# Designing a minibinder against a Nocardia DUF4440 protein

An arginine stands out from one helix of the target, a DUF4440 domain-containing protein from Nocardia. It offers a binder both a positive charge and a long hydrocarbon stem.

Target sequence: MAAQFAEGLQQSGAAGDADGYDAAFAADVFWGSPYGASVTGYSELNAIHRRLMNARVAPPSYFEVVGATSPAPGVVLTQIRRLAAEAGGFSEIAMYVLVEKDGRWWLAGAQNTPITDPPQRAGASS

Starting minibinder, 86 residues: GKLTVELIAIRDGKETEKIVDIDTDNLSLEQIADIISKEAEKIAKPGDILVIILTAEDAKPKRVGYIVIQYPFKKVMVEVLAKILN

All structures and binding outcomes here are a model's predictions, not measurements.

Initially, binder Glu6, Glu15 and Glu17 form salt bridges with that arginine, target Arg51, while the third and fourth binder strands cover mostly nonpolar surface. Each variant mutates the template, meaning the best design so far. Residues belong to the binder unless assigned to the target.

## 1. Ile8Gln, Glu17Tyr and Tyr66Leu

Ile8Gln, Glu17Tyr and Tyr66Leu are predicted to be tolerated, without gain, so the template stays. Gln8 still lies against target Arg51, and Tyr17 replaces a salt bridge to it with a hydrogen bond. Leu66 keeps target Leu52 but loses target Val57, Ala58 and Phe90. New packing elsewhere, including Val68 against target Trp31, may compensate.

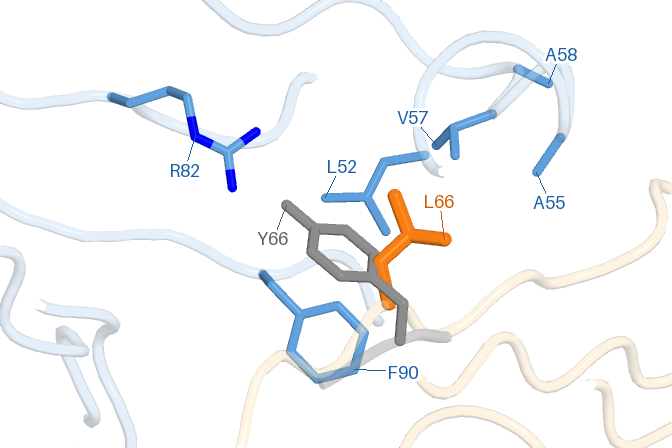
Tyr66Leu, with the old side chain gray, the new one orange, and target residues including Leu52, Val57 and Phe90 blue. Each close-up shows one of several predicted models, with close polar atoms joined by dashes; the text follows the consensus of the predictions, so the two can differ.

## 2. Ile67Ala and Lys83Arg

Ile67Ala with Lys83Arg is predicted to be advantageous, and both enter the template. Ala67 still meets target Tyr35, now joined by Val80. Lys83 had no stable partner, whereas Arg83 takes over from Tyr66 against target Phe90. Its flat guanidinium group plausibly suits the aromatic ring, although neither mutation is tested alone.

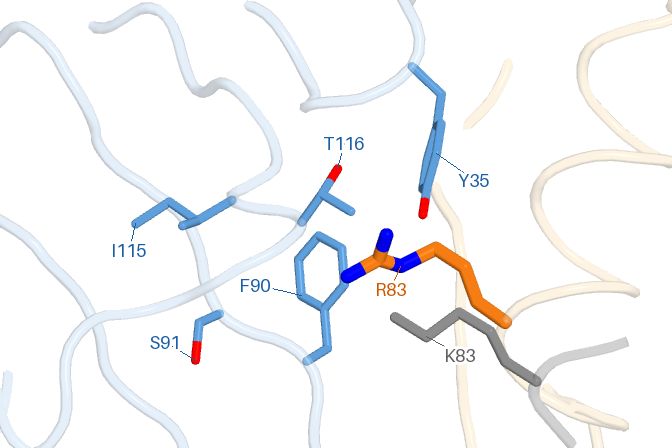
Lys83Arg beside target Tyr35 and Phe90.

## 3. Glu6Asp and Val64Ser

With Glu6Asp and Val64Ser, the design is more likely to bind, by the model, and becomes the template. The shorter Asp6 loses the salt bridge to target Arg51, while Ser64 touches target Val57 as valine did. These contacts do not explain the gain.

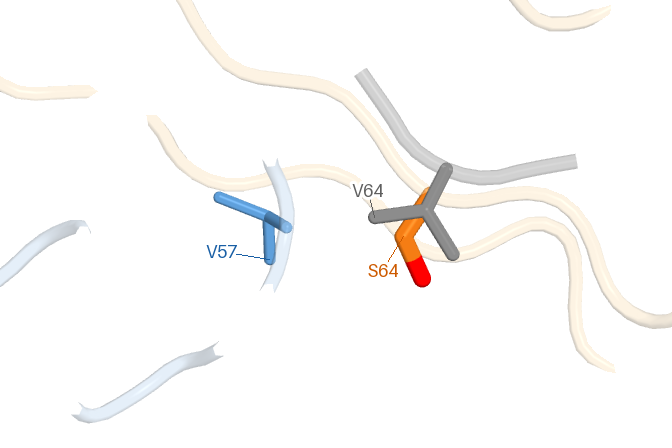
Val64Ser beside target Val57.

## 4. Gly65Leu, Val80Pro and Arg83Pro

Gly65Leu, Val80Pro and Arg83Pro are predicted to be severely damaging and are discarded. Leu65 finds no partner, and although Pro80 still meets target Tyr35, Pro83 loses target Phe90. Proline lacks the backbone hydrogen needed for helical hydrogen bonding, so two of them probably disturb the binder's second helix.

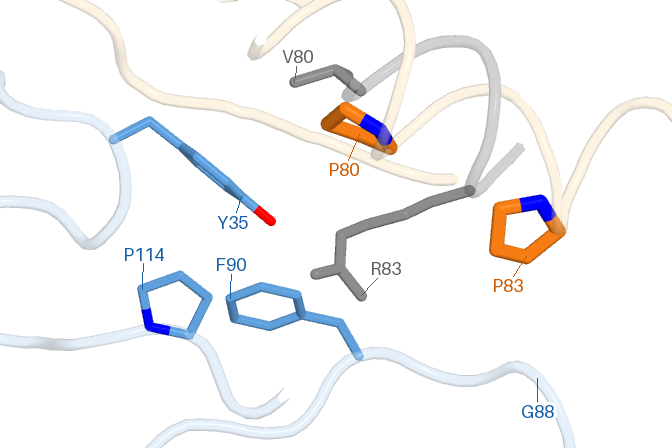
Arg83Pro and Val80Pro near target Tyr35, Gly88 and Phe90.

## 5. Glu15Met and Ile53Leu

Glu15Met and Ile53Leu leave the design about as likely to bind, by the model, and the template stands. Met15 trades the salt bridge to target Arg51 for packing against target Ala47 and Ile48. Leu53 keeps target Val57 but loses target Leu52. A new bridge from Asp6 to the arginine may help balance the losses.

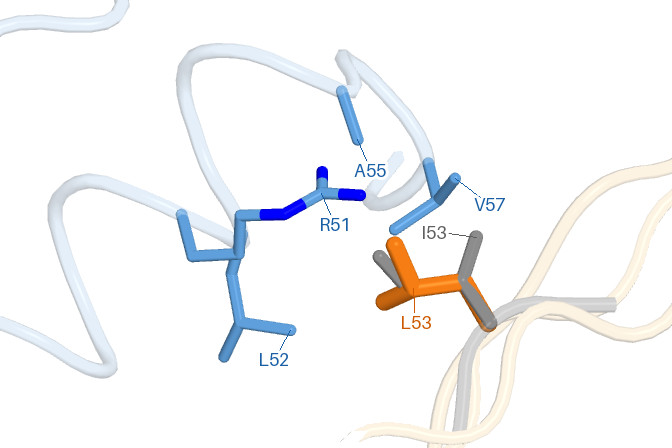
Ile53Leu near target Leu52 and Val57.

## 6. Gln70Leu, Val80Leu and Asn86Arg

The combination of Gln70Leu, Val80Leu and Asn86Arg is predicted to be damaging and is dropped. Where glutamine only grazed the target, Leu70 makes a backbone hydrogen bond with target Tyr35. Leu80, however, loses valine's contact with that tyrosine, which may outweigh the new bond. Position 86 stays outside the interface.

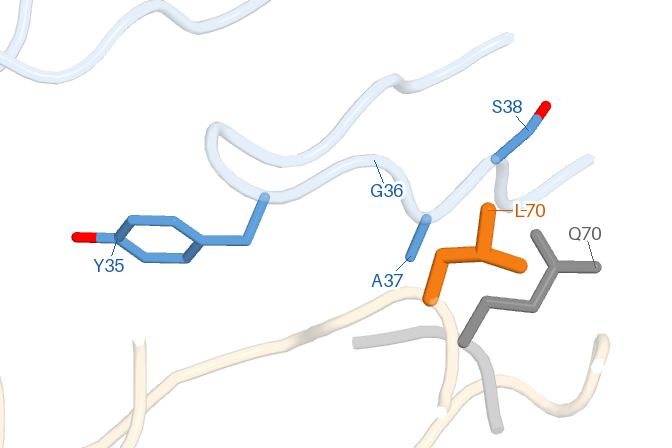
Gln70Leu alongside target Tyr35, Gly36 and Ala37.

## 7. Asp21Glu and Ile84Leu

Asp21Glu and Ile84Leu are predicted to be tolerated but neutral, and are not adopted. Both preserve side-chain character, and neither position has a lasting target contact before or after.

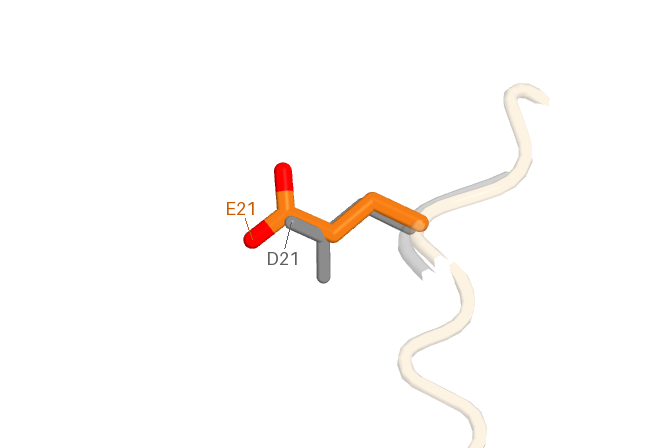
Asp21Glu, with no target residue near enough to draw.

## 8. Glu17Asp and Arg83Ile

Glu17Asp and Arg83Ile make binding less likely, by the model, so the template is retained. Asp17 preserves the salt bridge to target Arg51, but Ile83 gives up target Phe90 and only brushes target Tyr35 and Gly88. Position 83 is therefore the likelier cause.

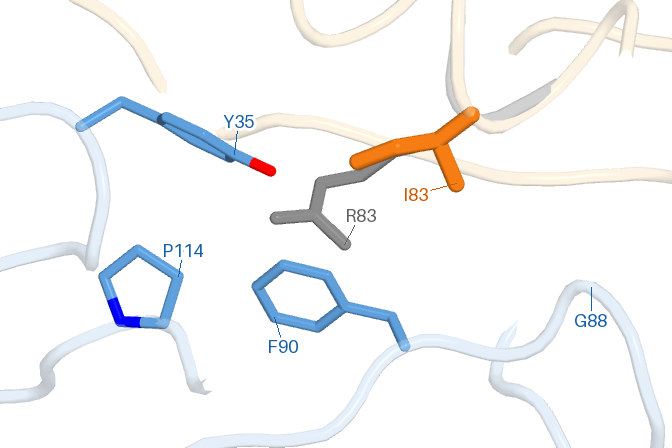
Arg83Ile near target Tyr35, Gly88 and Phe90.

## 9. Gly13Leu, Ile52Asn and Ile69Val

Together, Gly13Leu, Ile52Asn and Ile69Val are predicted to be advantageous, giving a new template. Glycine scarcely reached target Glu44, whereas Leu13 extends from its loop to rest on target Ser43 and Glu44. Val69 eases away from target Tyr35, and position 52 remains without a target partner.

Elsewhere, Asp6 bridges to target Arg51 and Gln70 hydrogen-bonds to the backbone of target Ser38, while Ile10 and Ile53 lose some packing. The added loop contact and polar bonds may both contribute, but no single mutation can be credited.

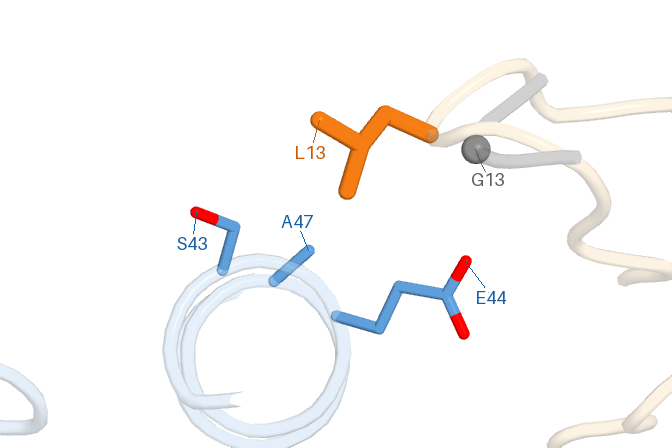
Gly13Leu beside target Ser43, Glu44 and Ala47.

## 10. Ile49Thr, Val51Glu and Ala67Arg

A variant carrying Ile49Thr, Val51Glu and Ala67Arg is far less likely to bind, by the model, and is rejected. It cannot be placed reliably on the target. In the template, Ile49 covers target Val39, Val51 covers target Ile48 and Leu52, and Ala67 meets target Tyr35. Burying polar or charged groups against these surfaces is probably costly.

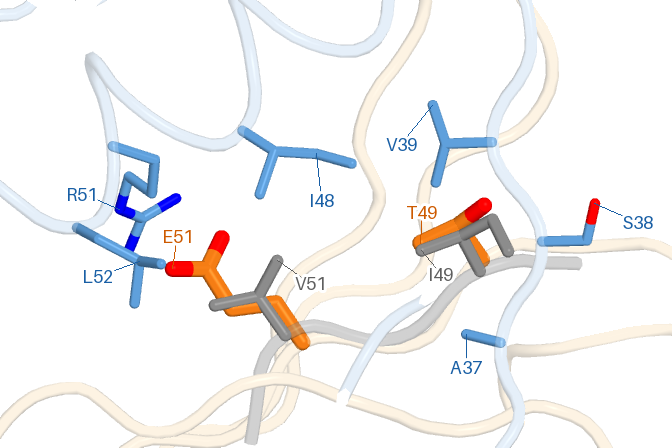
Ile49Thr and Val51Glu, laid onto the template's pose, near target Val39, Ile48 and Leu52.

## 11. Glu17Arg and Ala67Leu

Glu17Arg with Ala67Leu is predicted to be damaging, and neither is kept. Arg17 puts a positive charge beside target Arg51 in place of a salt bridge, and the Asp6 bridge also disappears. Since Leu67 retains contact with target Tyr35, repulsion is the simpler explanation.

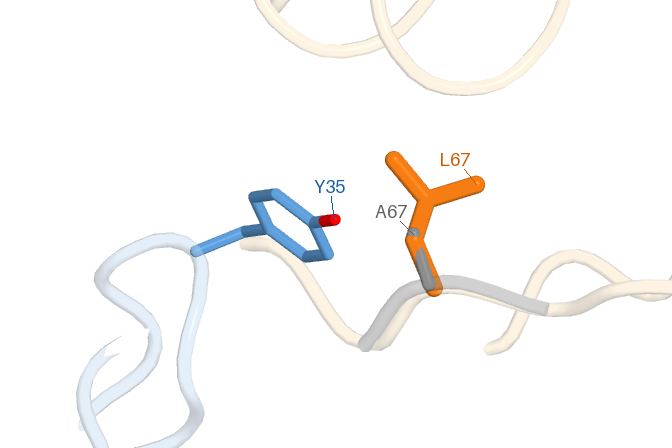
Ala67Leu beside target Tyr35.

## 12. Glu17Asn, Val68Asn and Gln70Met

Glu17Asn, Val68Asn and Gln70Met are predicted to be highly damaging, leaving the template in place. No trustworthy arrangement emerges, so only the old contacts offer clues. Glu17 pairs with target Arg51, and Gln70 bonds to target Ser38. Val68 lies against target Trp31 and Ser33, hydrogen-bonding to the latter through its backbone. Asparagine, more polar and less suited to strands than valine, may loosen this attachment.

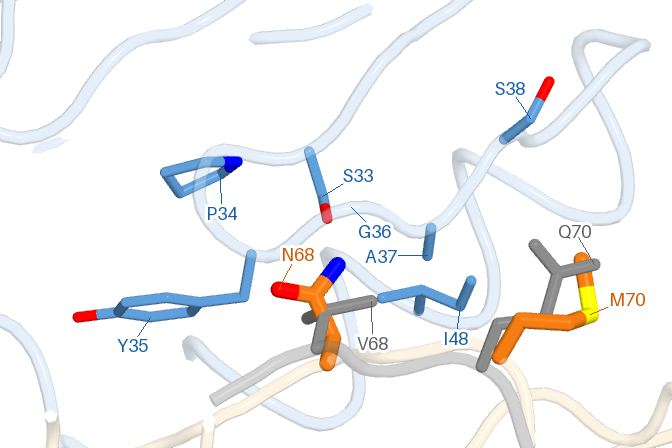
Val68Asn and Gln70Met with target Ser33, Ala37 and Ser38.

## 13. Asp12Gly and Leu13Met

By the model, Asp12Gly and Leu13Met make binding less likely, and they are set aside. Position 12, previously unengaged, gains a backbone hydrogen bond to target Glu44, but Met13 loses leucine's hold on target Ser43 and Glu44. A more flexible loop and side chain may settle less readily there.

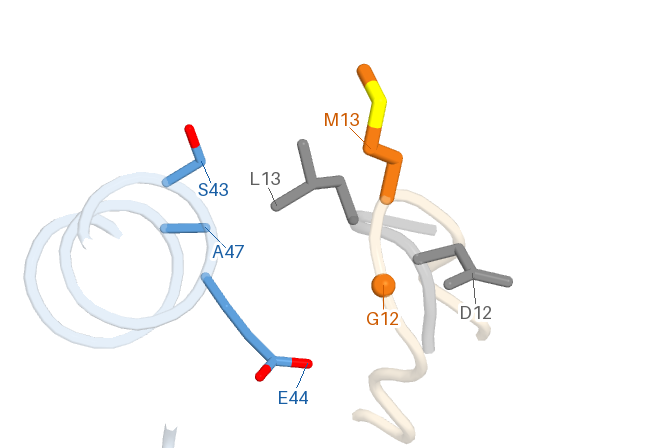
Leu13Met and Asp12Gly near target Ser43 and Glu44.

## 14. Glu17Arg and Val69Phe

Pairing Glu17Arg with Val69Phe is predicted to be severely damaging, so the template holds. Arg17 again exchanges attraction to target Arg51 for like-charge proximity. Phe69 presses on target Tyr35, which valine only skimmed. The loss exceeds that of variant 11, suggesting that bulk at position 69 adds a penalty despite making more contact.

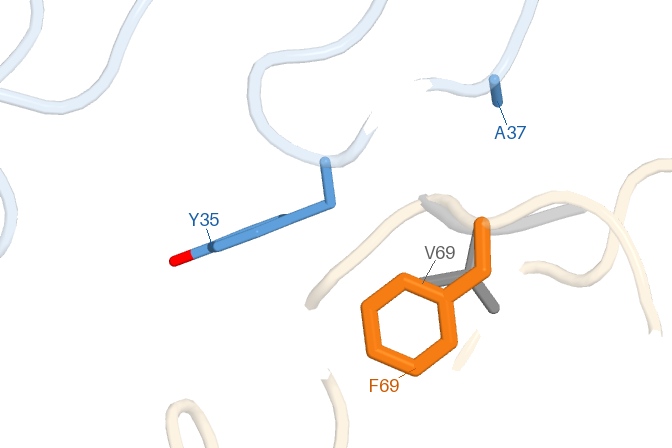
Val69Phe beside target Tyr35 and Ala37.

## 15. Ile8Glu, Leu13Tyr and Glu17Arg

With Ile8Glu, Leu13Tyr and Glu17Arg, binding is much less likely, by the model, and the variant is dropped. Glu8 keeps isoleucine's packing against target Arg51 and adds a salt bridge, but Glu15 loses its bridge and Arg17 brings a like charge close. Tyr13 loses target Glu44 and hardly reaches target Ser43. The new bridge apparently cannot offset these changes.

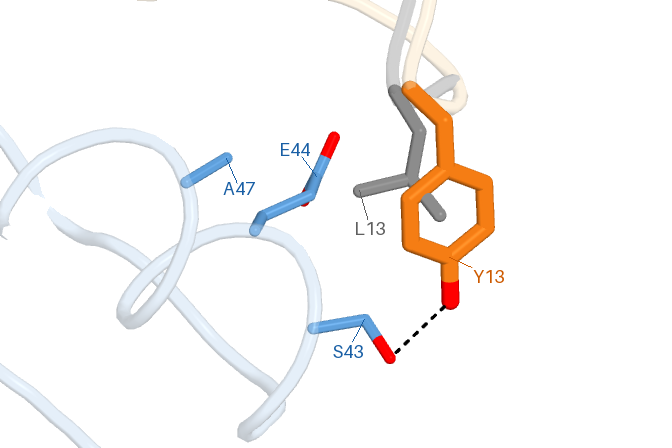
Leu13Tyr near target Ser43 and Glu44.

## 16. Leu13Gly, Val69Ile and Arg83Lys

Leu13Gly, Val69Ile and Arg83Lys, all returns to starting residues, are predicted to be strongly damaging and are not kept. Gly13 surrenders the loop packing, while Ile69 regains target Tyr35. Lys83 lacks the hydrogen bond that Arg83 makes to that tyrosine in this template, and only grazes target Phe90. Positive charge alone thus seems insufficient at position 83.

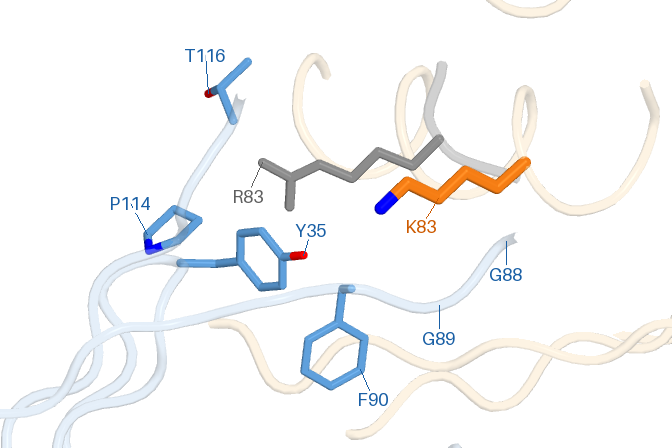
Arg83Lys near target Tyr35, Gly88 and Phe90.

## 17. Lys38Arg, Glu41Ser and Tyr66Arg

Lys38Arg, Glu41Ser and Tyr66Arg leave the design far less likely to bind, by the model, and the template is unchanged. The variant's placement is uncertain. In the template, positions 38 and 41 lie outside the interface, whereas Tyr66 covers target Leu52, Val57 and Ala58 and hydrogen-bonds to target Arg82. Arginine probably suits neither that nonpolar patch nor its positive neighbor.

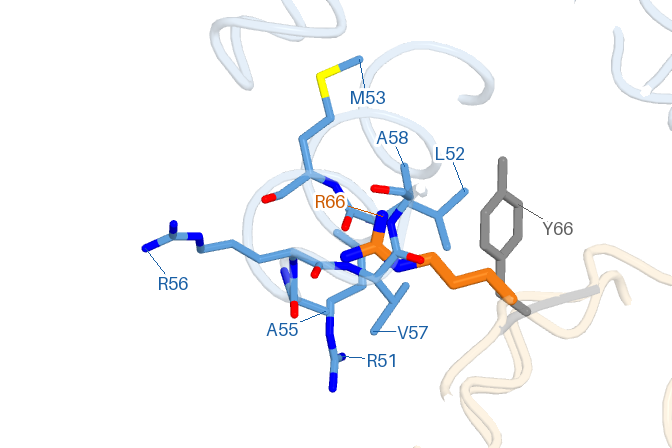
Tyr66Arg, laid onto the template's pose, near target Leu52, Val57 and Ala58.

## 18. Lys74Asn and Val80Leu

Lys74Asn and Val80Leu are predicted to be damaging and are discarded. Position 74 has no stable target partner in either form. Leu80 loses target Tyr35, as in variant 6, which suggests that the compact valine fits better there.

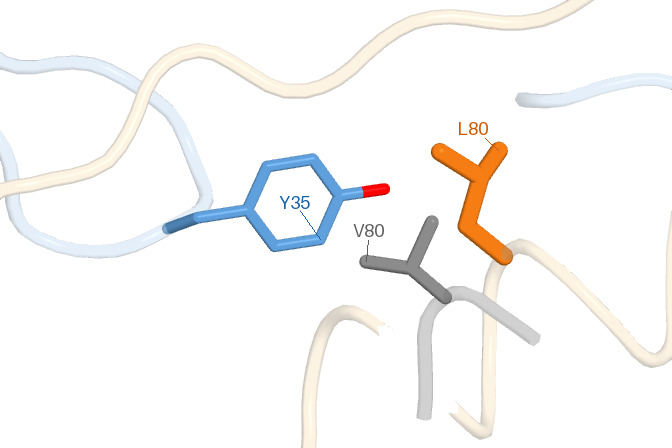
Val80Leu near target Tyr35.

## 19. Glu15Gln and Arg83Thr

After Glu15Gln and Arg83Thr, the design is less likely to bind, by the model, so the template remains. Neutral Gln15 cannot form the salt bridge to target Arg51, and the short Thr83 loses both target Tyr35 and Phe90. Either loss could account for the decline.

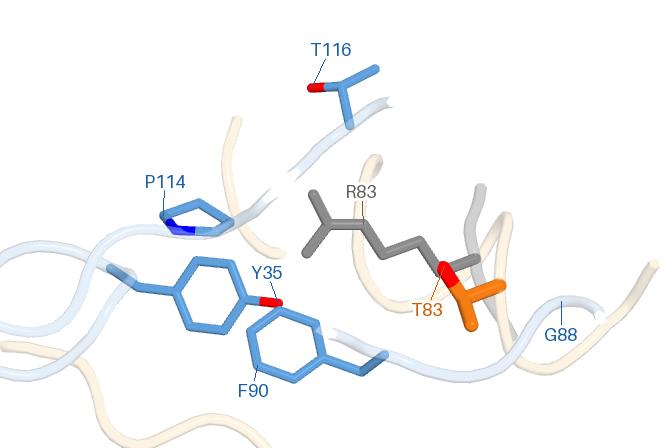
Arg83Thr near target Tyr35, Gly88 and Phe90.

## The resulting design

The best design is variant 9, which carries Glu6Asp, Gly13Leu, Ile52Asn, Val64Ser, Ile67Ala, Ile69Val and Lys83Arg. By the model, it is far more likely to bind than the starting design, and its interface is predicted with confidence.

Final sequence: GKLTVDLIAIRDLKETEKIVDIDTDNLSLEQIADIISKEAEKIAKPGDILVNILTAEDAKPKRSGYAVVQYPFKKVMVEVLARILN

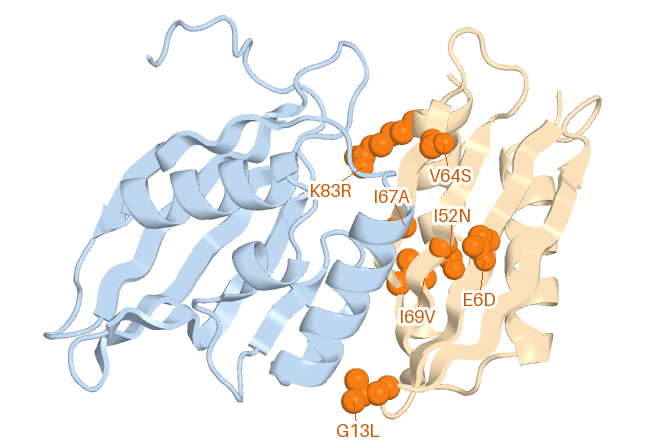
The final complex, with the target pale blue, the binder pale orange and side chains that differ from the start as orange spheres.

## What this target wants from a binder

The predictions favor negative charge around target Arg51, supplied by Asp6, Glu15 and Glu17, with Ile8 packed alongside. Some bridges can be traded for other contacts, but every variant containing Arg17 fares worse.

They also favor a nonpolar center, with Ile49, Val51, Ile53 and Tyr66 covering target Val39, Ile48, Leu52 and Val57. Leucine appears acceptable at positions 53 and 66. Val68 and Gln70 add hydrogen bonds to target Ser33 and Ser38. Variants that bring charge to positions 51 or 66, or asparagine to position 68, lose a reliable predicted fit.

Around target Tyr35, the preferred designs have compact side chains: Ala67, Val69, Val76 and Val80. Arg83 engages both that tyrosine and target Phe90, while Leu13 covers target Ser43 and Glu44, and no replacement tried at either position reproduces those contacts.

Because the mutations come in groups, these preferences remain inferences. On balance, the predictions favor keeping Leu13 and Arg83 while avoiding positive charge beside target Arg51, charge in the nonpolar center, extra bulk around target Tyr35 and proline in the binder's second helix.